How does an antibody grip a surface where exposed methionines and leucines lie among lysines, an arginine and acidic side chains? It has to cover the nonpolar groups without stripping water from charges that it cannot pair. The site considered here, on the ferrous iron transporter FeoA-like domain-containing protein from Tissierellia, poses this problem to an antibody Fv.

Target sequence: MNLALVPLNEDFEIIKIKSIKDDAQKKLLNNMGFVEGALVSVVSESHGNLIVKIKGSRVAIGKDIAMRIMVNHI

Starting Fv: VH: EVQLVQSGAEVKKPGESLKISCKGSGYTFYDHPIGWVRQMPGKGLEWMGMIDPEGISIYYSEKFKVQVTISADKSISTAYLQWSSLKASDTAMYYCARLSLDGGLERWYWGQGTLVTVSS VL: DIVMTQTPLSLSVTPGQPASISCRSSQSKDPEYFLLRLHWYLQKPGQSPQLLIYEASKRLSGVPDRFSGSGSGTDFTLKISRVEAEDVGVYYCMQLVQIPYTFGQGTKVEIK

Backbone model:
Amino acid sequence: MNLALVPLNEDFEIIKIKSIKDDAQKKLLNNMGFVEGALVSVVSESHGNLIVKIKGSRVAIGKDIAMRIMVNHI
Amino acid sequence: EVQLVQSGAEVKKPGESLKISCKGSGYTFYDHPIGWVRQMPGKGLEWMGMIDPEGISIYYSEKFKVQVTISADKSISTAYLQWSSLKASDTAMYYCARLSLDGGLERWYWGQGTLVTVSS
Amino acid sequence: DIVMTQTPLSLSVTPGQPASISCRSSQSKDPEYFLLRLHWYLQKPGQSPQLLIYEASKRLSGVPDRFSGSGSGTDFTLKISRVEAEDVGVYYCMQLVQIPYTFGQGTKVEIK
């Protein structure tokens, strides 16, 4: 499933990230810890954005990006 | 424009196998899960399961987990619902549906349905 | 699993009169999130289901303003202020909060 479809406050593992064309956005995601094997959870949704807990931090990402982050339940 | 086109109606006997299809067009097939919904004659809608078209994740409702197989062939933008051995109780309308999050909207785009009739 | 319970299951309405359909979830850990993932569908006779209301209260473009949705906690309501002949069919609530996704049992609306 993708990160945009998961229930709130449950831990998932990133299994694949589909290609992202914007190099700056791709680099930013990688630097924040969005990589295969990373643990992630969705904390809330506001105005079409997901607030995601990754690497001990909370970051906002758009649903269009979250749809490219494939996850499995732990 | 998003379209989901399902294979035609089927008339089968108990014990036969069947594979029905759902072809997506007008969108990037890989970006959106495809779900399957059953509607038994005169009954309500039941979510059966879904597949992420990268073939990475397949999720079944517990009721359907051992009764059907969900698959996809991304090279032809097609999802499948399959039975190895049909039962009379499998007589139903089957819809495929694509979940979309366009513009912050969660909604389902539905196929036209495939009527499956299983009778002795 | 989240169970969605609709009441009534059948509704016979004089044209021009209001109709109200209730949908209740078996759980609501995150009620504001639930509102964002609760949708209403209409299945007209012989047709695929079609989206009417998304995120509990938002009308899809082209849906008449006589349709309205609301929700609080575990309780959600679809109202039709003045039922017309074209509103005949079965109405379903659906949750996209967690897998497995689930529908209510459906409410059949008829003109009497």

All structures and changes in binding described here are computed predictions, not measurements. Numbering is sequential along each chain. Antibody residues are marked heavy or light, and all others belong to the target. Each step modifies the parent sequence, the best design up to that point.

## Step 1: heavy 52, light 30

What follows from heavy p.Asp52Val / light p.Asp30Met?

The result is a large predicted loss, and the parent sequence stays. Heavy Asp52 in CDR-H2 lies against target Met70, and light Asp30 in CDR-L1 against Leu8. Nonpolar replacements might seem to suit these partners, but the variant cannot be placed reliably on the target, leaving the cause open.

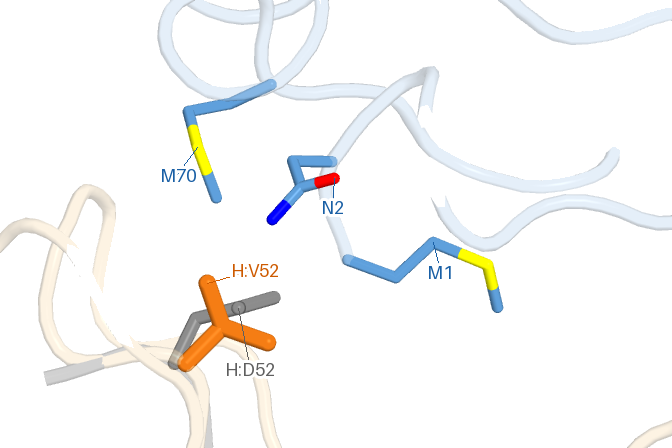
Heavy p.Asp52Val is overlaid on the parent pose, with the old side chain gray, the new one orange and target Met1, Asn2 and Met70 blue. Only one of the repeated predictions is pictured each time, with dashes for its possible hydrogen bonds; the text counts only contacts that most of the models share.

## Step 2: light 101

How does light p.Tyr101Leu, in CDR-L3, affect the complex?

It is predicted to stabilize the complex and is carried forward. The tyrosine hydrogen-bonds to the backbone of target Leu5, whereas the leucine has no consistent partner. Elsewhere, heavy Asp52 and heavy Ile56 reach Lys18 and heavy Leu101 reaches Lys63, although heavy Glu54 loses its salt bridge to Lys16. Removing the tyrosine may let the interface settle differently, outweighing the lost bonds.

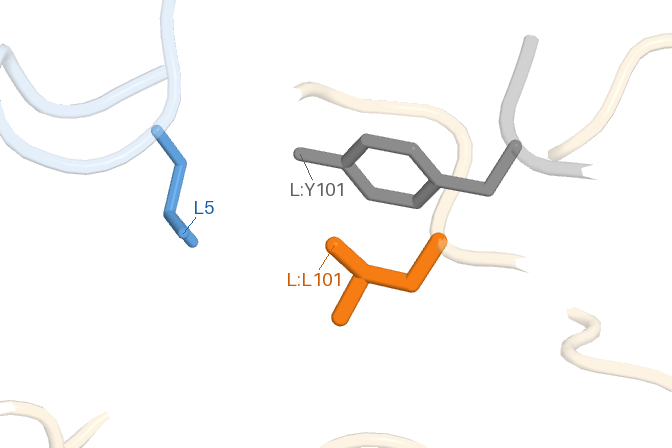
Light p.Tyr101Leu is shown beside target Leu5.

## Step 3: heavy 57, light 37

What happens with heavy p.Ser57Gly / light p.Arg37Tyr?

The pair is predicted to destabilize the complex greatly and is dropped. In the parent sequence, heavy Ser57 hydrogen-bonds to the Met1 backbone. Light Arg37, despite lying near the positive Lys63, bonds to the Ala4 backbone and forms a salt bridge with Glu45. No dependable structure emerges for the variant, but losing the serine's hydroxyl or the arginine's charge could be costly.

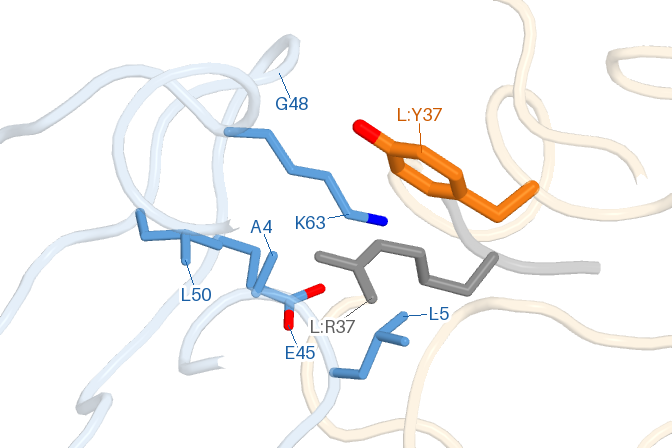
Light p.Arg37Tyr appears with target Ala4, Leu5, Glu45 and Lys63.

## Step 4: heavy 56

Where does heavy p.Ile56Gln lead?

It leads to a large predicted loss and is not kept. The isoleucine rests against target Lys16, Lys18 and Met70. Lysine has a long hydrocarbon stem beneath its charge, so this patch may suit a nonpolar group better than an amide. The variant's own placement is uncertain.

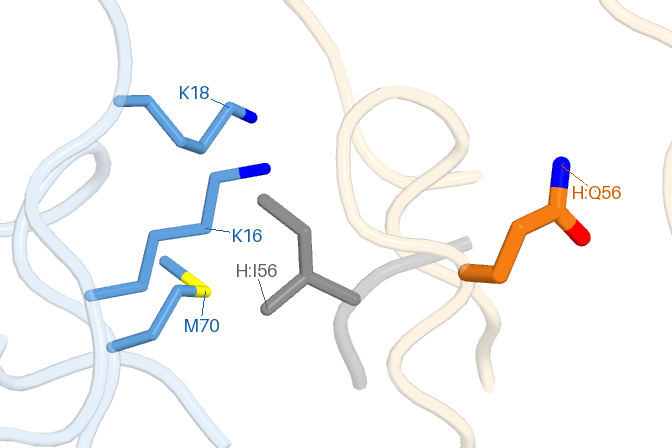
Target Lys16, Lys18 and Met70 are drawn around heavy p.Ile56Gln.

## Step 5: heavy 57, light 99

How does heavy p.Ser57Val / light p.Ile99Ala fare?

A loss is predicted, so the parent sequence stands. Heavy Val57 touches Met70 instead of bonding to the Met1 backbone, and neighbouring heavy Ile56 leaves Lys18 and Met70. Light Ala99 keeps a backbone hydrogen bond with Leu5 but gives up the packing against it. This comparison alone cannot divide the cost.

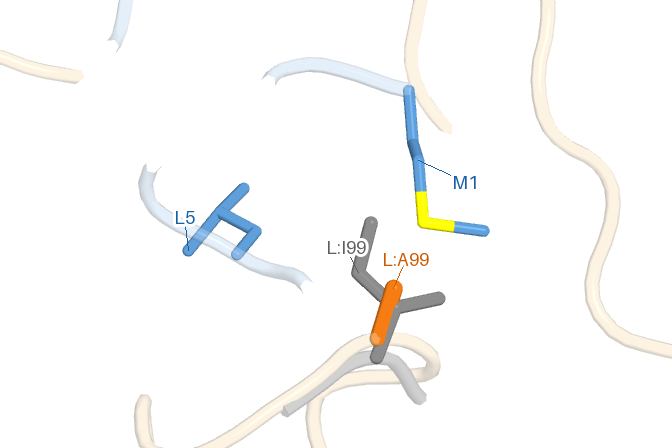
Light p.Ile99Ala is shown with target Met1 and Leu5.

## Step 6: light 99

What does light p.Ile99Ala do alone?

Predicted binding is about unchanged, and the parent sequence is retained. The alanine touches Met1 in place of Leu5, while the hydrogen bond between its backbone and that of Leu5 survives. The loss in step 5 therefore probably comes from heavy p.Ser57Val.

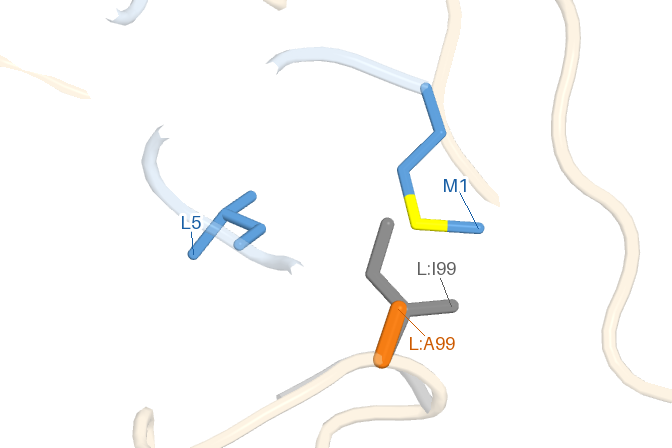
The single mutation light p.Ile99Ala appears beside target Met1 and Leu5.

## Step 7: light 33

What is the effect of light p.Tyr33Met?

It is predicted to destabilize the complex and is set aside. Both side chains lie against target Leu8 and Glu45, though elsewhere heavy Asp52 loses touch with Lys18. The contacts explain little, but a rigid ring may cover this surface better than a flexible chain.

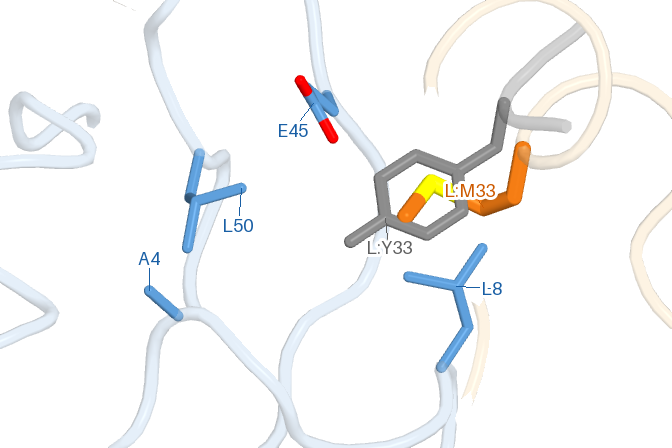
Light p.Tyr33Met is drawn with target Ala4, Leu8, Glu45 and Leu50.

## Step 8: heavy 33, light 36

What comes of heavy p.Pro33Ala / light p.Leu36Asp?

The pair brings a predicted loss and is discarded. Heavy Pro33 in CDR-H1 touches Met67, and light Leu36 touches Glu45. An aspartate could repel that glutamate, but without a reliable model of the variant this remains conjecture.

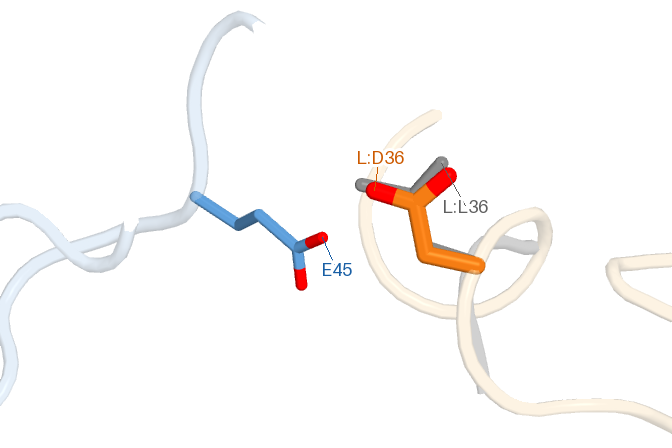
Light p.Leu36Asp is overlaid on the parent pose beside target Glu45.

## Step 9: heavy 33

How does the complex respond to heavy p.Pro33Asp?

Its predicted stability stays about level, and the mutation is not adopted. Contact with Met67 gives way to a hydrogen bond with Asn2, apparently an even trade. Proline thus seems dispensable, which casts suspicion on light p.Leu36Asp in step 8, although neither mutation there is tested alone.

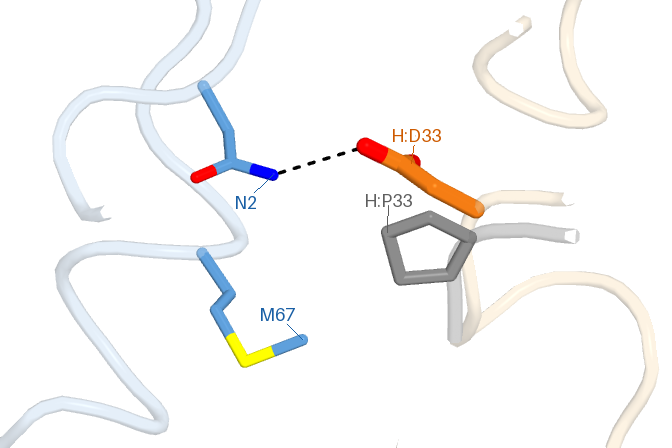
Heavy p.Pro33Asp appears with target Asn2 and Met67.

## Step 10: heavy 30, light 101

What results from heavy p.Tyr30Thr / light p.Leu101Phe?

A gain is predicted, and both mutations enter the parent sequence. Heavy Thr30 preserves the backbone hydrogen bond to Lys18. Light Phe101 reaches Leu5, which the leucine did not steadily touch, while light Ile99 shifts from Leu5 to Met1. A ring without tyrosine's hydroxyl plausibly suits this nonpolar spot, but the credit cannot be assigned to either mutation.

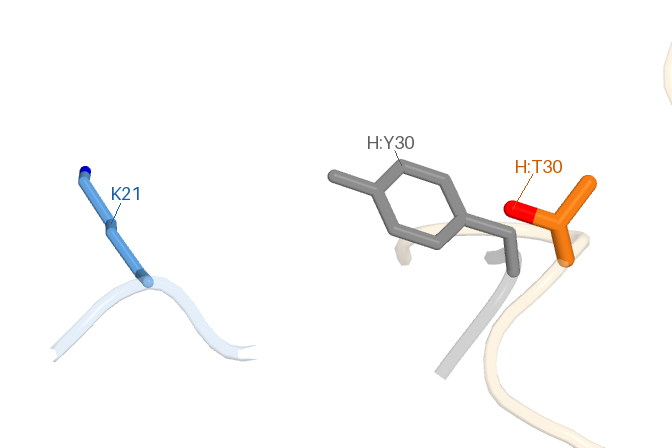
Heavy p.Tyr30Thr is shown with target Lys21.

## Step 11: heavy 54, light 33

How does heavy p.Glu54Gln / light p.Tyr33His compare?

It gives a large predicted loss and is rejected. Heavy Glu54 pairs with Lys16 and touches Lys18, while light Tyr33 bonds to the Val6 backbone and covers Leu8 and Glu45. Glutamine lacks the charge and histidine has less reach. Either could matter, and the variant has no trustworthy bound structure to distinguish them.

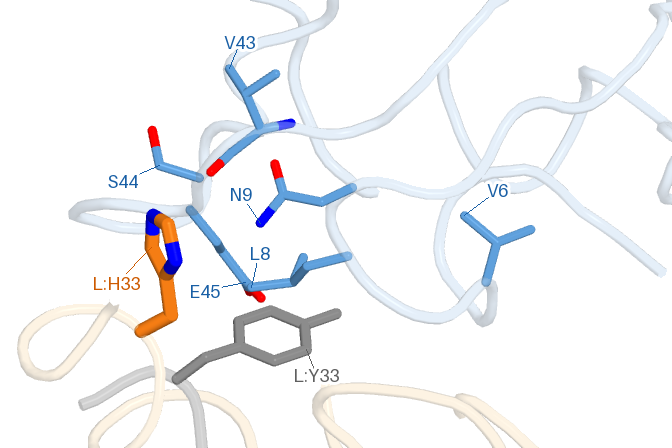
Light p.Tyr33His is drawn near target Val6, Leu8 and Glu45.

## Step 12: heavy 106

What does heavy p.Glu106Leu change in CDR-H3?

It is predicted to stabilize the complex greatly and joins the parent sequence. The glutamate's salt bridge with Lys63 is replaced by packing against Ala4, Lys63 and Met67. Heavy Leu99 takes over contact with Met67 from heavy His32, and heavy Leu101 reaches Asp64. Burying nonpolar surface probably pays better here than dehydrating a carboxylate, particularly one that sat near the negative Glu45 in the starting complex.

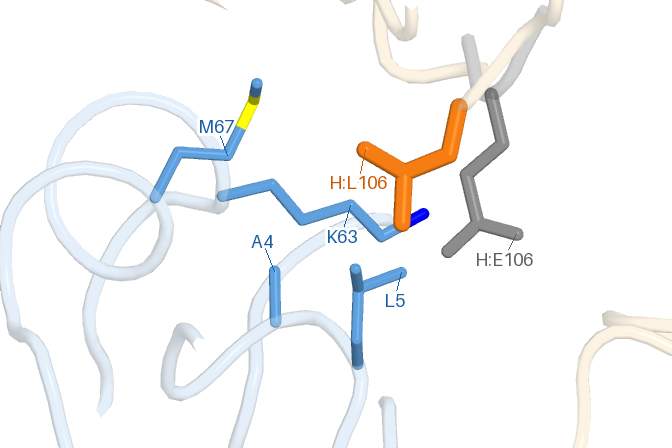
Target Ala4, Leu5, Lys63 and Met67 are shown around heavy p.Glu106Leu.

## Step 13: heavy 101, light 36

Where does heavy p.Leu101Tyr / light p.Leu36Arg take the design?

The predicted loss is large, and neither mutation is kept. Heavy Tyr101 still touches Lys63 and Asp64, and light Arg36 even adds a salt bridge to Glu45. However, heavy Gly104 loses its backbone bond to Lys63, and heavy Leu106 leaves Ala4 and Met67. One or both larger side chains may unseat CDR-H3.

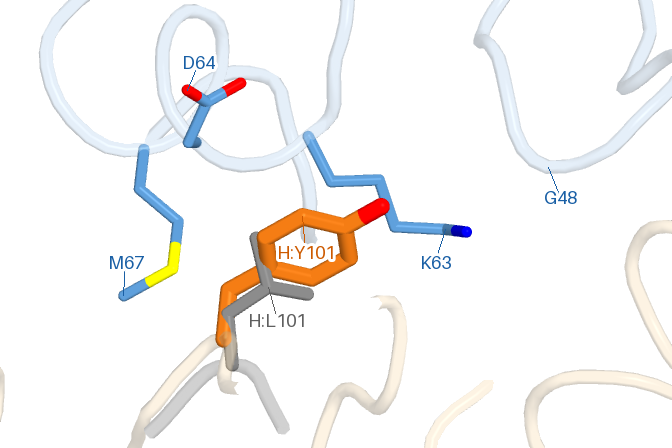
Heavy p.Leu101Tyr appears with target Gly48, Lys63, Asp64 and Met67.

## Step 14: heavy 55, light 99

What is the outcome of heavy p.Gly55Thr / light p.Ile99Ala?

The pair yields a predicted gain and is carried forward. Heavy Thr55 meets Lys16 where glycine had no lasting contact, while light Ala99 only grazes the Met1 that isoleucine lay against. CDR-H2 changes partners: heavy Ile56 releases Ile15, Lys16 and Met70, heavy Met50 meets Met1, heavy Asp52 meets Lys18, and heavy Glu54 bonds to the Ser19 backbone. Step 6 suggests that threonine is responsible, though that comparison uses a different parent sequence.

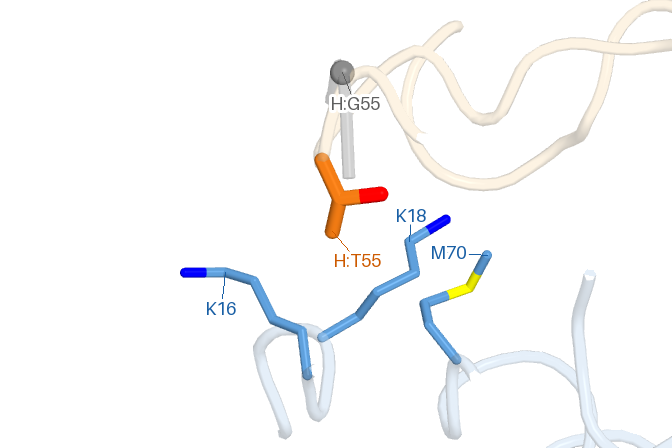
Heavy p.Gly55Thr is shown with target Lys16, Lys18 and Met70, with the old binder overlaid on the new pose.

## Step 15: heavy 54, light 30

What happens after heavy p.Glu54Trp / light p.Asp30Lys?

Strong destabilization is predicted, so the parent sequence stays. Heavy Trp54 lies against Lys16 and Lys18 but lacks the glutamate's hydrogen bonds to Ser19. Light Lys30 still touches Leu8, yet light Lys29 loses its salt bridge to Glu10, and heavy Leu106 leaves Lys63. The added bulk seems a poor substitute for these interactions, though the two mutations' effects cannot be separated.

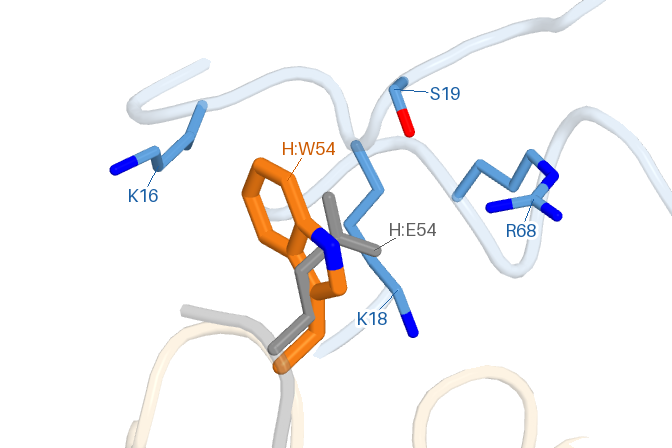
Heavy p.Glu54Trp is drawn with target Lys16, Lys18, Ser19 and Arg68.

## Step 16: heavy 52

How does heavy p.Asp52Leu fare?

It produces a large predicted loss and is dropped. The aspartate touches Met70 and Lys18 and forms a salt bridge with the latter, which leucine cannot do. The variant's binding geometry is unresolved, but together with step 1 the result suggests that this position favors a small acidic side chain.

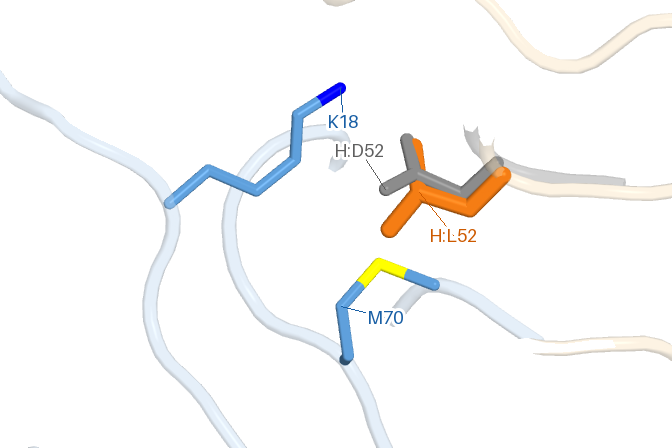
Heavy p.Asp52Leu is overlaid on the parent pose near target Lys18 and Met70.

## The resulting design

The best design comes from step 14 and shows a large predicted gain over the start. It carries heavy p.Tyr30Thr / p.Gly55Thr / p.Glu106Leu and light p.Ile99Ala / p.Tyr101Phe, and its interface is modelled with confidence.

Final Fv: VH: EVQLVQSGAEVKKPGESLKISCKGSGYTFTDHPIGWVRQMPGKGLEWMGMIDPETISIYYSEKFKVQVTISADKSISTAYLQWSSLKASDTAMYYCARLSLDGGLLRWYWGQGTLVTVSS VL: DIVMTQTPLSLSVTPGQPASISCRSSQSKDPEYFLLRLHWYLQKPGQSPQLLIYEASKRLSGVPDRFSGSGSGTDFTLKISRVEAEDVGVYYCMQLVQAPFTFGQGTKVEIK

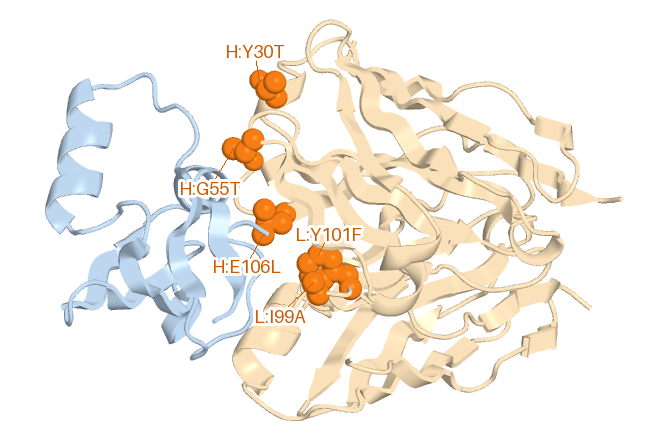
The whole complex shows the target in pale blue, the antibody in pale orange and side chains that differ from the start as orange spheres.

The predictions favor nonpolar cover for target Met1, Ala4, Leu5 and Met67. Heavy Leu106 has the clearest support, with heavy Met50, heavy Leu99 and light Phe101 completing the patch. Light position 99 can be small.

Around this patch, they favor matched polar groups: heavy Asp52 facing Lys18, heavy Glu54 bonding to Ser19, and light Arg37 facing Glu45. Heavy Thr55 beside Lys16, the ring of light Tyr33 over Leu8, and heavy Ser57 also appear preferred. Several of these preferences rest on paired mutations and are less certain.

The predictions argue against hydrophobic replacement of the CDR-H2 acids, glutamine at heavy 56, and probably a charge at light 36 or extra bulk at heavy 101. They favor judging a new contact, even a salt bridge, together with the packing and hydrogen bonds it displaces.